The target is the RES domain-containing protein from Sharonstreetvirus.

Target sequence: MSKPIPLDPYVVEITRETEEDGFQQFSLVARFKVEAADYSIAEAIGRSLTQCLPMEYRTTYHVNAKDDEEI

Starting minibinder sequence: SSARIALIDLKEGLEQILANKEFNFDKIKESKSKLKNMAKNLAKPLILLAKASGGMSEKEIEEKFKKANFKSREDVIKKTIKVIEEILEKQ

Structure prediction before any mutation:
Amino acid sequence: MSKPIPLDPYVVEITRETEEDGFQQFSLVARFKVEAADYSIAEAIGRSLTQCLPMEYRTTYHVNAKDDEEI
Amino acid sequence: SSARIALIDLKEGLEQILANKEFNFDKIKESKSKLKNMAKNLAKPLILLAKASGGMSEKEIEEKFKKANFKSREDVIKKTIKVIEEILEKQ
Repeated sequence: MSKPIPLDPYVVEITRETEEDGFQQFSLVARFKVEAADYSIAEAIGRSLTQCLPMEYRTTYHVNAKDDEEI
Repeated sequence: SSARIALIDLKEGLEQILANKEFNFDKIKESKSKLKNMAKNLAKPLILLAKASGGMSEKEIEEKFKKANFKSREDVIKKTIKVIEEILEKQ
């Protein structure tokens, strides 16, 4: 078995994008720390959580995972 | 274990969503079938992670979600957090 994969700290942001009169509005849904092996896993955690958000007209939810260098 | 940490990550994410008043939507009326579908979708990652890390069986998790009487989207989130806490506690 290969050596254990280290977990790295990420910050996952979920943002809500809504369209109103041709303008895009963005608001923060959640921002939280994730410990994961890579960005893909961190993003998947965030994406699974979008399932609990309401489906609304002209609304899209975005997930972004970033390195968390601050701890 | 990595699966235990993923459960903690999910709990923290749900707590942040719950804390965001903009999305704890007293103005959105959800049918019981929509709330059950939401709960079913949230249960899936819990089952996978509990299989990998222990704490609860698939059947136990399904029973908890099936027996719950969800009153709102917020209630689904709160009860999901509680199930995660129980899984983590039993590990």

All structures and binding outcomes are computational predictions, not experimental measurements.

## Mutant 1

Ile17Leu and Leu42Ala alter two helical binder residues that touch target Cys52; Ile17 also meets target Leu53. Predicted binding comes out far weaker than for the template, which is the starting design until a mutant improves on it. No reliable complex emerges, possibly because packing around target Cys52 suffers.

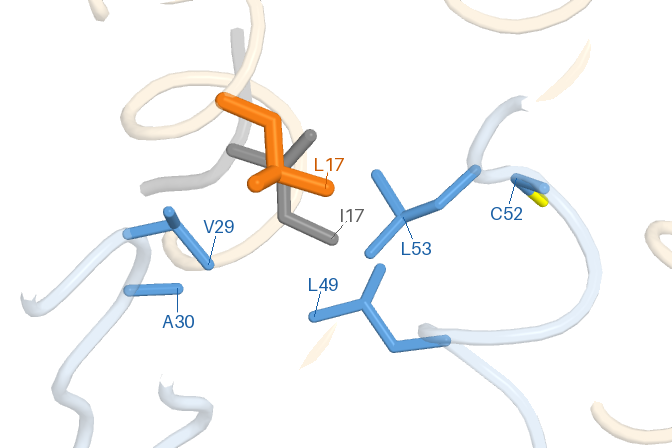
Ile17Leu, with the old side chain gray, the new one orange, and target residues including Leu49, Cys52 and Leu53 blue. In every panel, a dashed line is a polar contact in that particular model; a bond that most other predictions lack is treated as absent in the text.

## Mutant 2

Glu12Ala changes a helix 1 residue grazing target Phe32, and Glu22Arg a loop residue grazing target Arg16 and Ser27. When they are introduced, predicted binding is weakened. Binder Ala12 has no stable contact, while Arg22 hydrogen-bonds to target Ser27 but lies near target Arg16, suggesting charge repulsion.

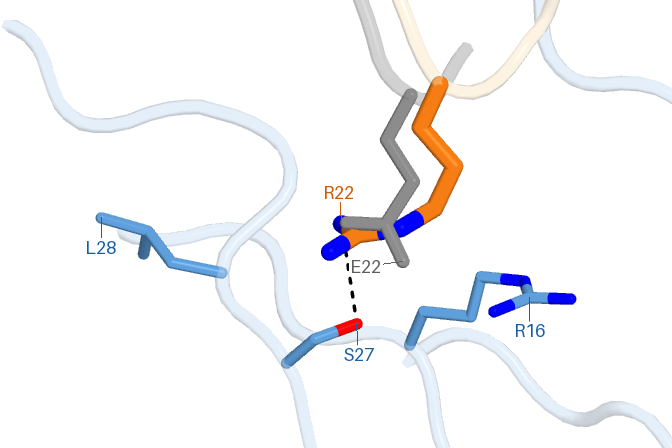
Glu22Arg with target Arg16, Ser27 and Leu28.

## Mutant 3

Ile17Phe enlarges the residue against target Cys52 and Leu53, while Glu22Ser and Phe25Trp change loop positions with little or no contact. The mutant is predicted to be strongly affinity-lowering. Its placement is uncertain; the ring at binder position 17 may crowd the interface.

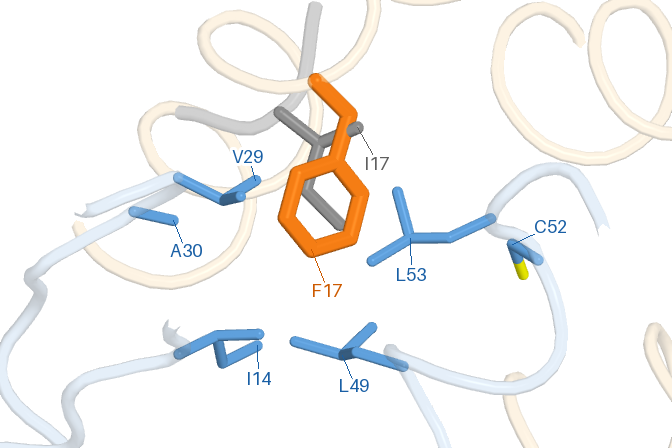
Ile17Phe with target Val29, Leu49, Cys52 and Leu53.

## Mutant 4

Phe23Val shrinks a loop residue lying against target Arg16 and Val29, Ile77Ala shortens a helix 4 contact with target Cys52, and Ser33Ala lies outside the interface. Against the template, modelled binding is far weaker. No dependable binding mode remains, perhaps because two hydrophobic contacts shrink together.

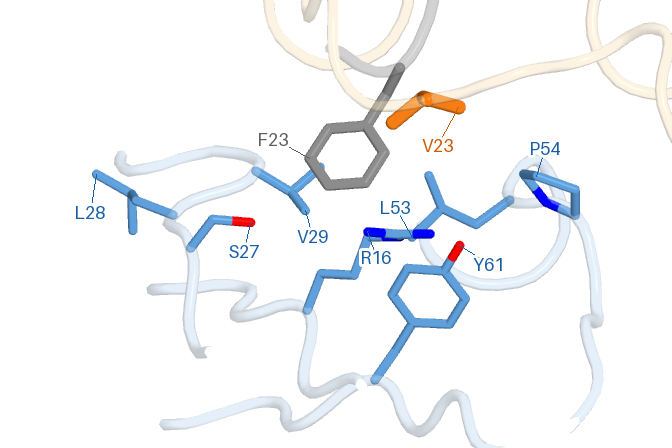
Phe23Val with target Arg16, Val29 and Tyr61.

## Mutant 5

Ile17Tyr replaces the side chain touching target Cys52 and Leu53, and Phe25Met changes a loop residue without steady contact. When both are applied, binding is expected to weaken sharply. The complex is poorly defined, again consistent with limited room at binder position 17.

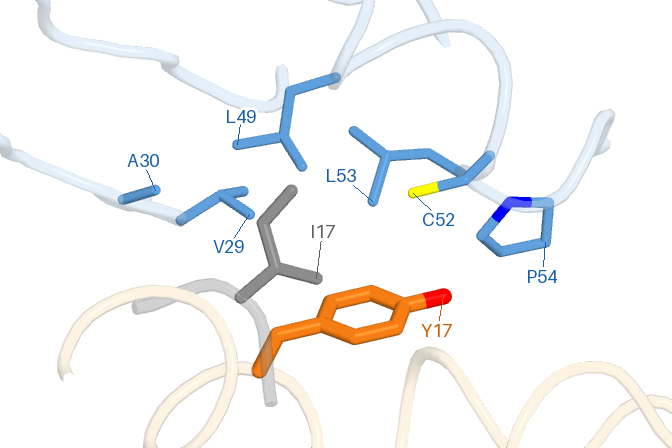
Ile17Tyr with target Leu49, Cys52 and Leu53.

## Mutant 6

Asp9Glu lengthens a helix 1 residue that touches target Val34 and Ile45 and hydrogen-bonds to the target Glu35 backbone. Ser2Ala and Glu30Asp alter neighbours of target Leu7 and Pro54, respectively. Modelled with the target, this mutant seems a much weaker binder. It docks unreliably, leaving the cause unresolved.

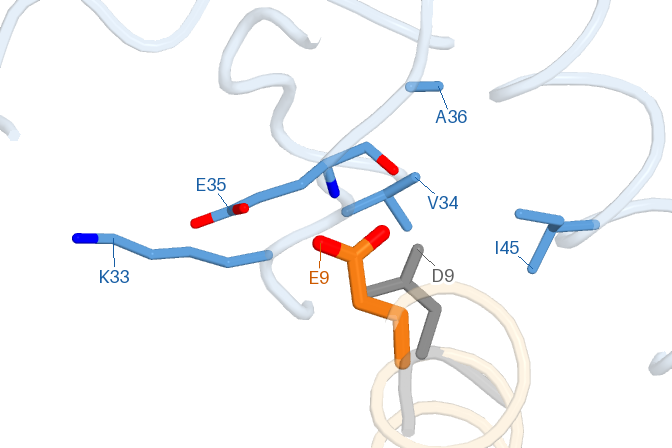
Asp9Glu overlaid on the template's pose, with target Val34, Glu35 and Ile45.

## Mutant 7

Asp9Trp adds bulk beside target Val34 and Ile45, Gly13Val adds a side chain where helix 1 skims target Ala30, Phe32 and Leu49, and Glu22His lies near target Arg16. Computed binding comes out far weaker than for the template. No clear arrangement emerges; the added bulk may hold the helix away.

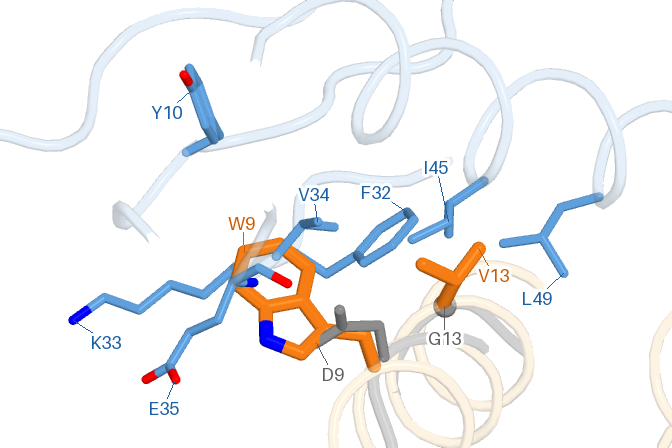
Asp9Trp and Gly13Val overlaid on the template's pose, with target Phe32, Val34, Ile45 and Leu49.

## Mutant 8

Phe23Pro removes the ring against target Arg16 and Val29, and Arg73Met replaces a helix 4 residue touching target Cys52, Leu53 and Pro54. When they are introduced, predicted binding is essentially unchanged, and the template stays. Both new residues contact target Pro54. Binder Asn20 trades its hydrogen bond to target Leu28 for packing against target Val29, possibly offsetting some losses.

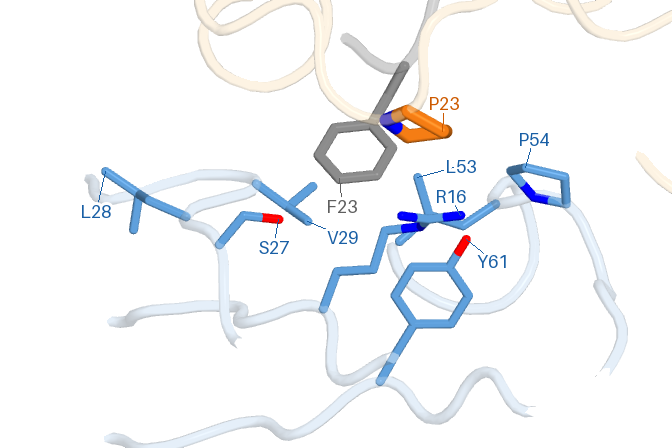
Phe23Pro with target Arg16, Val29 and Pro54.

## Mutant 9

Leu10Val shortens a helix 1 contact with target Ile45 and Leu49, and Glu12Asp shortens the residue grazing target Phe32. The mutant is predicted to be strongly affinity-lowering. It cannot be placed reliably; shorter reach and poorer helix propensity are plausible causes.

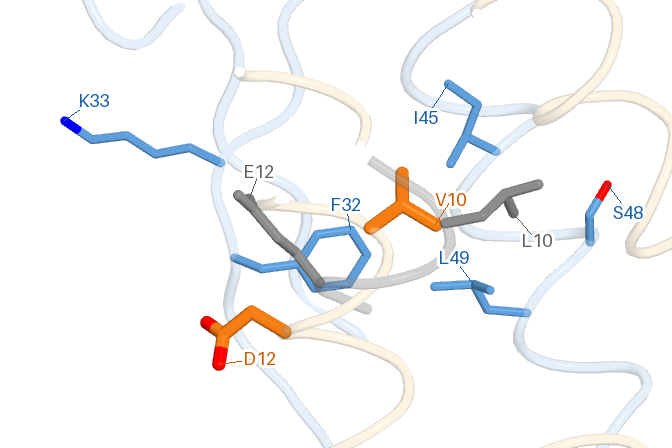
Leu10Val and Glu12Asp with target Phe32, Ile45 and Leu49.

## Mutant 10

Glu22Trp and Glu30Gly replace loop residues that brush target Arg16 and Pro54, respectively. Against the template, modelled binding is equivalent, and neither is kept. Binder Trp22 covers target Arg16, Val29, Leu53, Pro54 and Tyr61, but contacts lost by binder Ile17, Phe23 and Arg73 may cancel the gain.

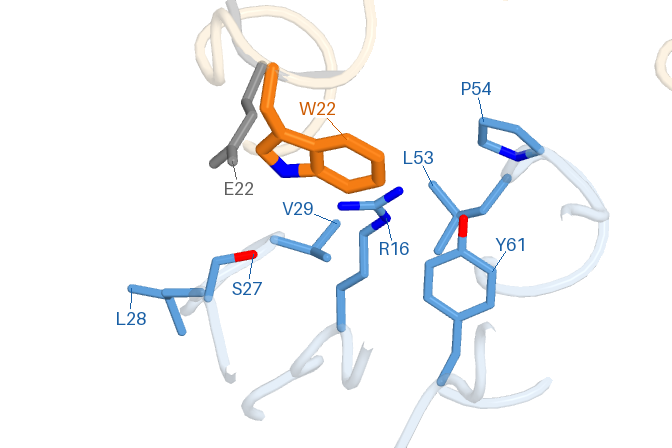
Glu22Trp with target Arg16, Val29, Leu53, Pro54 and Tyr61.

## Mutant 11

Asn41Val and Leu42Pro change helix 2 residues touching target Gln51 and Cys52, respectively. When they are applied, binding is expected to weaken greatly. The binding mode becomes uncertain, plausibly because proline distorts the helix.

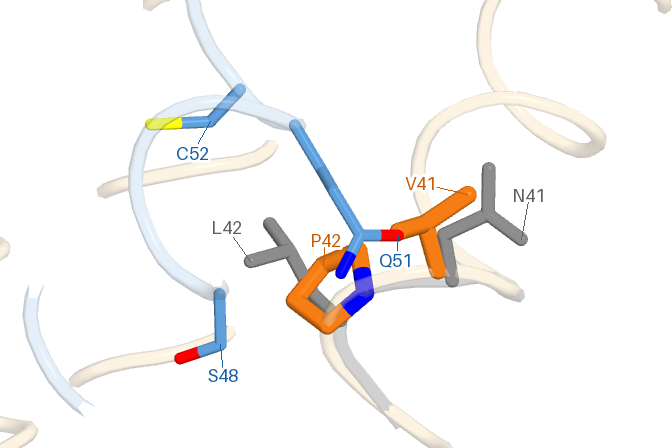
Asn41Val and Leu42Pro overlaid on the template's pose, with target Ser48, Gln51 and Cys52.

## Mutant 12

Asp9Tyr replaces the residue hydrogen-bonded to the target Glu35 backbone, and Gln16Leu a helix 1 residue against target Ala30. In the model, this mutant seems a far weaker binder. No trustworthy complex results, as with the other enlargements at binder position 9, suggesting a tight space.

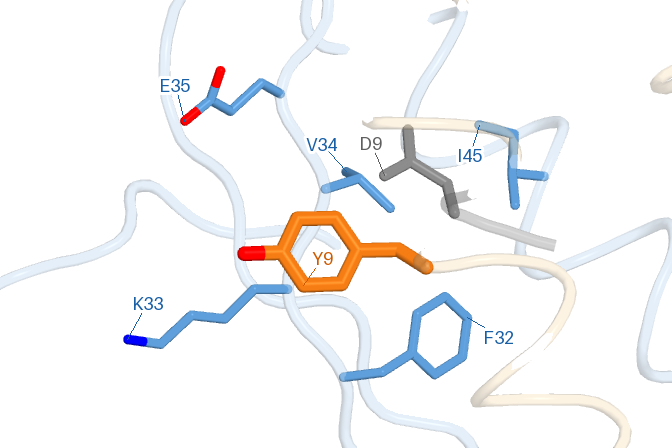
Asp9Tyr with target Phe32, Val34, Glu35 and Ile45.

## Mutant 13

Ser2Ala and Leu42Met change residues touching target Leu7 and Cys52, respectively. Predicted binding comes out stronger, and this mutant becomes the template. Binder Ala2 only grazes target Leu7, Met42 reaches target Gln51 and Cys52, and Phe23 gains target Tyr61. Flexible methionine may fit this surface better, although neither mutation is tested alone.

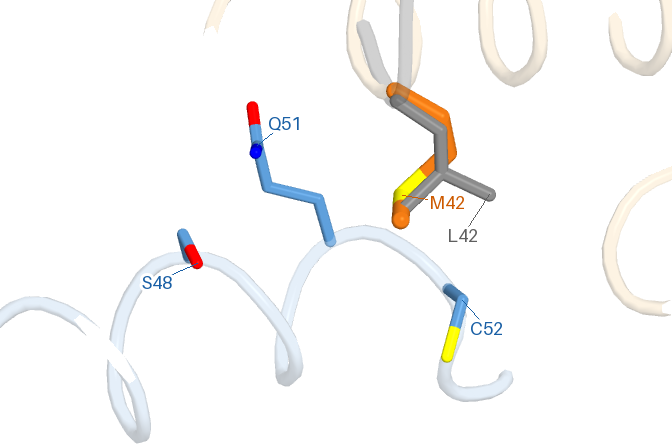
Leu42Met with target Ser48, Gln51 and Cys52.

## Mutant 14

Glu12Gln alters a residue now resting against target Phe32. Arg73Glu reverses the charge of one that hydrogen-bonds to the target Cys52 backbone and touches target Leu53 and Pro54. When both are introduced, predicted binding is weakened. Binder Gln12 merely brushes target Lys33, and Glu73 retains only target Pro54. Since methionine was tolerated in mutant 8, the negative charge may matter more than losing arginine.

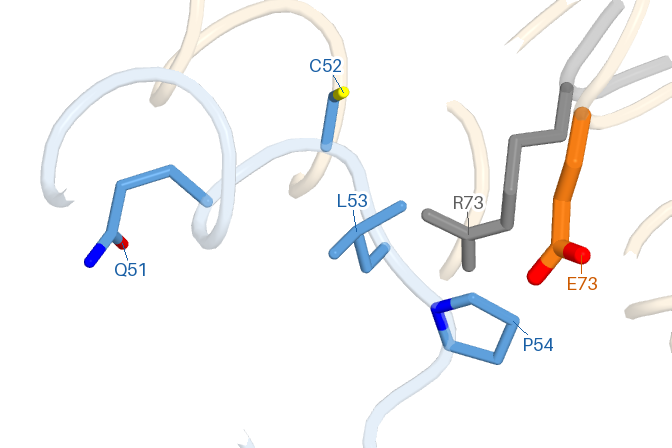
Arg73Glu with target Cys52, Leu53 and Pro54.

## Mutant 15

Asp9Ala trims the residue contacting target Val34, Glu35 and Ile45, and Ile28Tyr replaces a loop contact with target Pro54. The mutant is predicted to be affinity-enhancing and becomes the template. Binder Ala9 nestles against target Phe32 and Val34, Tyr28 hydrogen-bonds to target Glu56, and Gln16 gains a hydrogen bond to the target Arg31 backbone. Small, uncharged alanine may seat helix 1 better, though either mutation could contribute.

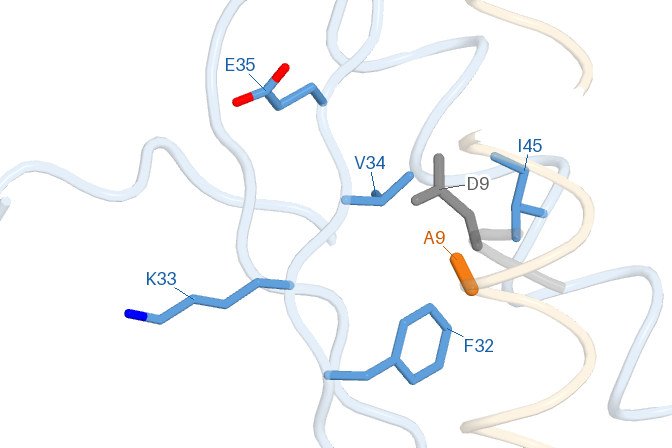
Asp9Ala with target Phe32, Val34, Glu35 and Ile45.

## Mutant 16

Leu14Tyr changes a helix 1 contact with target Leu49, and Asn20Trp replaces a residue hydrogen-bonded to the target Leu28 and Val29 backbone. Phe23Asp removes a ring touching target Val29, Leu53, Pro54 and Tyr61. Against the template, modelled binding is stronger, and all three are carried forward.

Binder Tyr14 spans target Leu49 and Cys52, and Trp20 covers target Arg16, Val29 and Leu53. Binder Asp23 disengages, while Phe25 reaches target Pro54. The helix's new aromatic rings plausibly take over packing from the loop.

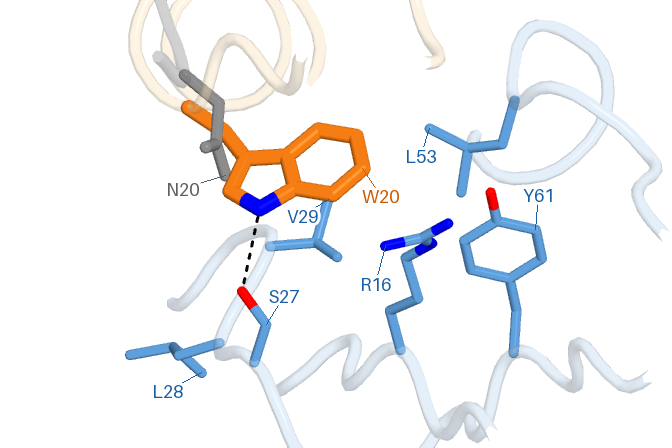
Asn20Trp with target Arg16, Val29 and Leu53.

## Mutant 17

Leu10Ile reshapes the contact with target Ile45 and Leu49, and Trp20Asn removes the ring over target Arg16, Val29 and Leu53. When they are applied, binding is expected to weaken. Binder Ile10 makes only glancing contact, and Asn20 hydrogen-bonds to the target Leu28 backbone. Reduced packing at both sites probably outweighs that bond.

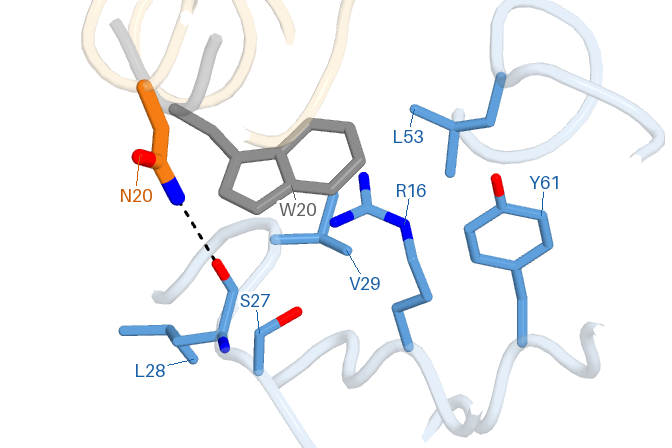
Trp20Asn with target Arg16, Leu28, Val29 and Leu53.

## Mutant 18

Trp20Asn removes the same ring, alongside Gln16Glu, at a contact with target Ala30 and Arg31, and Glu22Asp, near target Arg16 and Ser27. In the model, this mutant seems no different as a binder, so the template stays. Binder Glu16 keeps the backbone hydrogen bond and lies against target Arg31, Asn20 engages target Val29, and Asp22 forms a salt bridge with target Arg16. These acids beside arginines may compensate for the missing tryptophan.

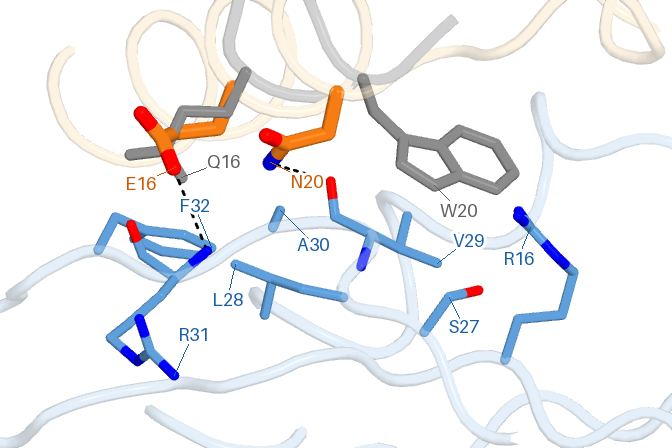
Trp20Asn and Gln16Glu with target Arg16, Val29, Ala30 and Arg31.

## Mutant 19

Trp20Asn again removes the ring over target Val29, and Met38Gly deletes a helix 2 side chain touching target Cys52. Predicted binding comes out far weaker than for the template. Binder Asn20 scarcely reaches target Leu28, and Gly38 loses contact. Lost packing at both sites, perhaps with a helix loosened by glycine, is the likely cause.

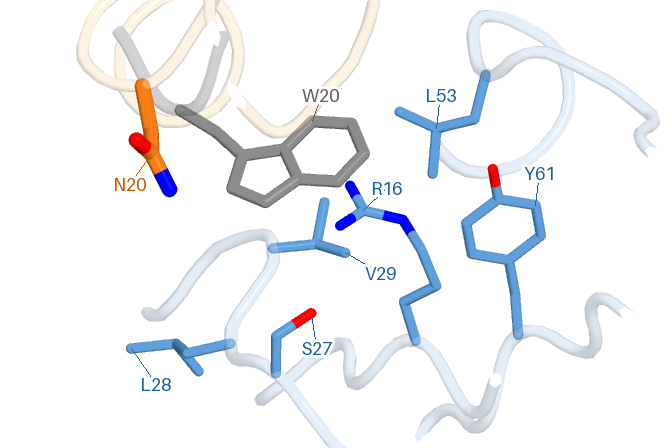
Trp20Asn with target Arg16, Leu28, Val29 and Leu53.

## Final design

Mutant 16 is the best overall, with predicted binding far stronger than at the start. It carries Ser2Ala, Asp9Ala, Leu14Tyr, Asn20Trp, Phe23Asp, Ile28Tyr and Leu42Met. Its interface is modelled with confidence, although binder Tyr28 is no longer among the steady contacts.

Final sequence: SAARIALIALKEGYEQILAWKEDNFDKYKESKSKLKNMAKNMAKPLILLAKASGGMSEKEIEEKFKKANFKSREDVIKKTIKVIEEILEKQ

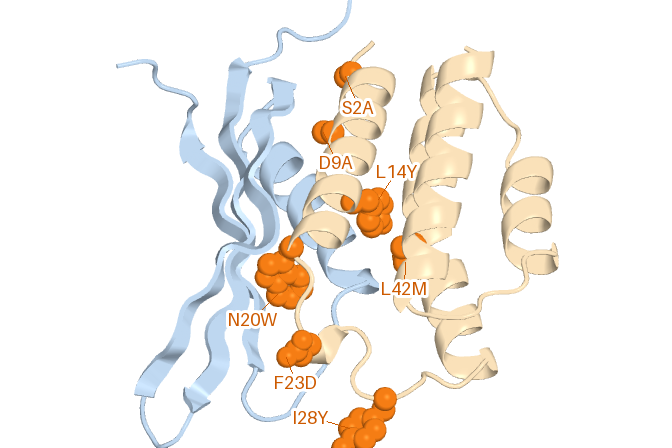
The final complex, with the target pale blue, the binder pale orange and side chains that differ from the start as orange spheres.

## What the target wants

Because mutations were made in groups, preferences at single positions are inferences. The predictions favor a largely hydrophobic face on binder helix 1: small Ala9 against target Phe32 and Val34, Leu10 against target Ile45 and Leu49, and aromatic Tyr14 and aliphatic Ile17 against target Leu49 and Cys52. Binder Gln16 adds a hydrogen bond to the target Arg31 backbone. Binder Trp20 covers target Arg16, Val29 and Leu53, although Asn20 serves comparably when combined with binder Glu16 and Asp22.

From the other helices, the predictions favor enclosing target Cys52 with hydrophobic binder Met38, Met42 and Ile77, while Arg73 hydrogen-bonds to its backbone. In the binder, they disfavor added bulk at positions 9 and 13, β-branching at 10, aromatic rings at 17, positive charge at 22, negative charge at 73, and very small or helix-breaking residues at 38 and 42.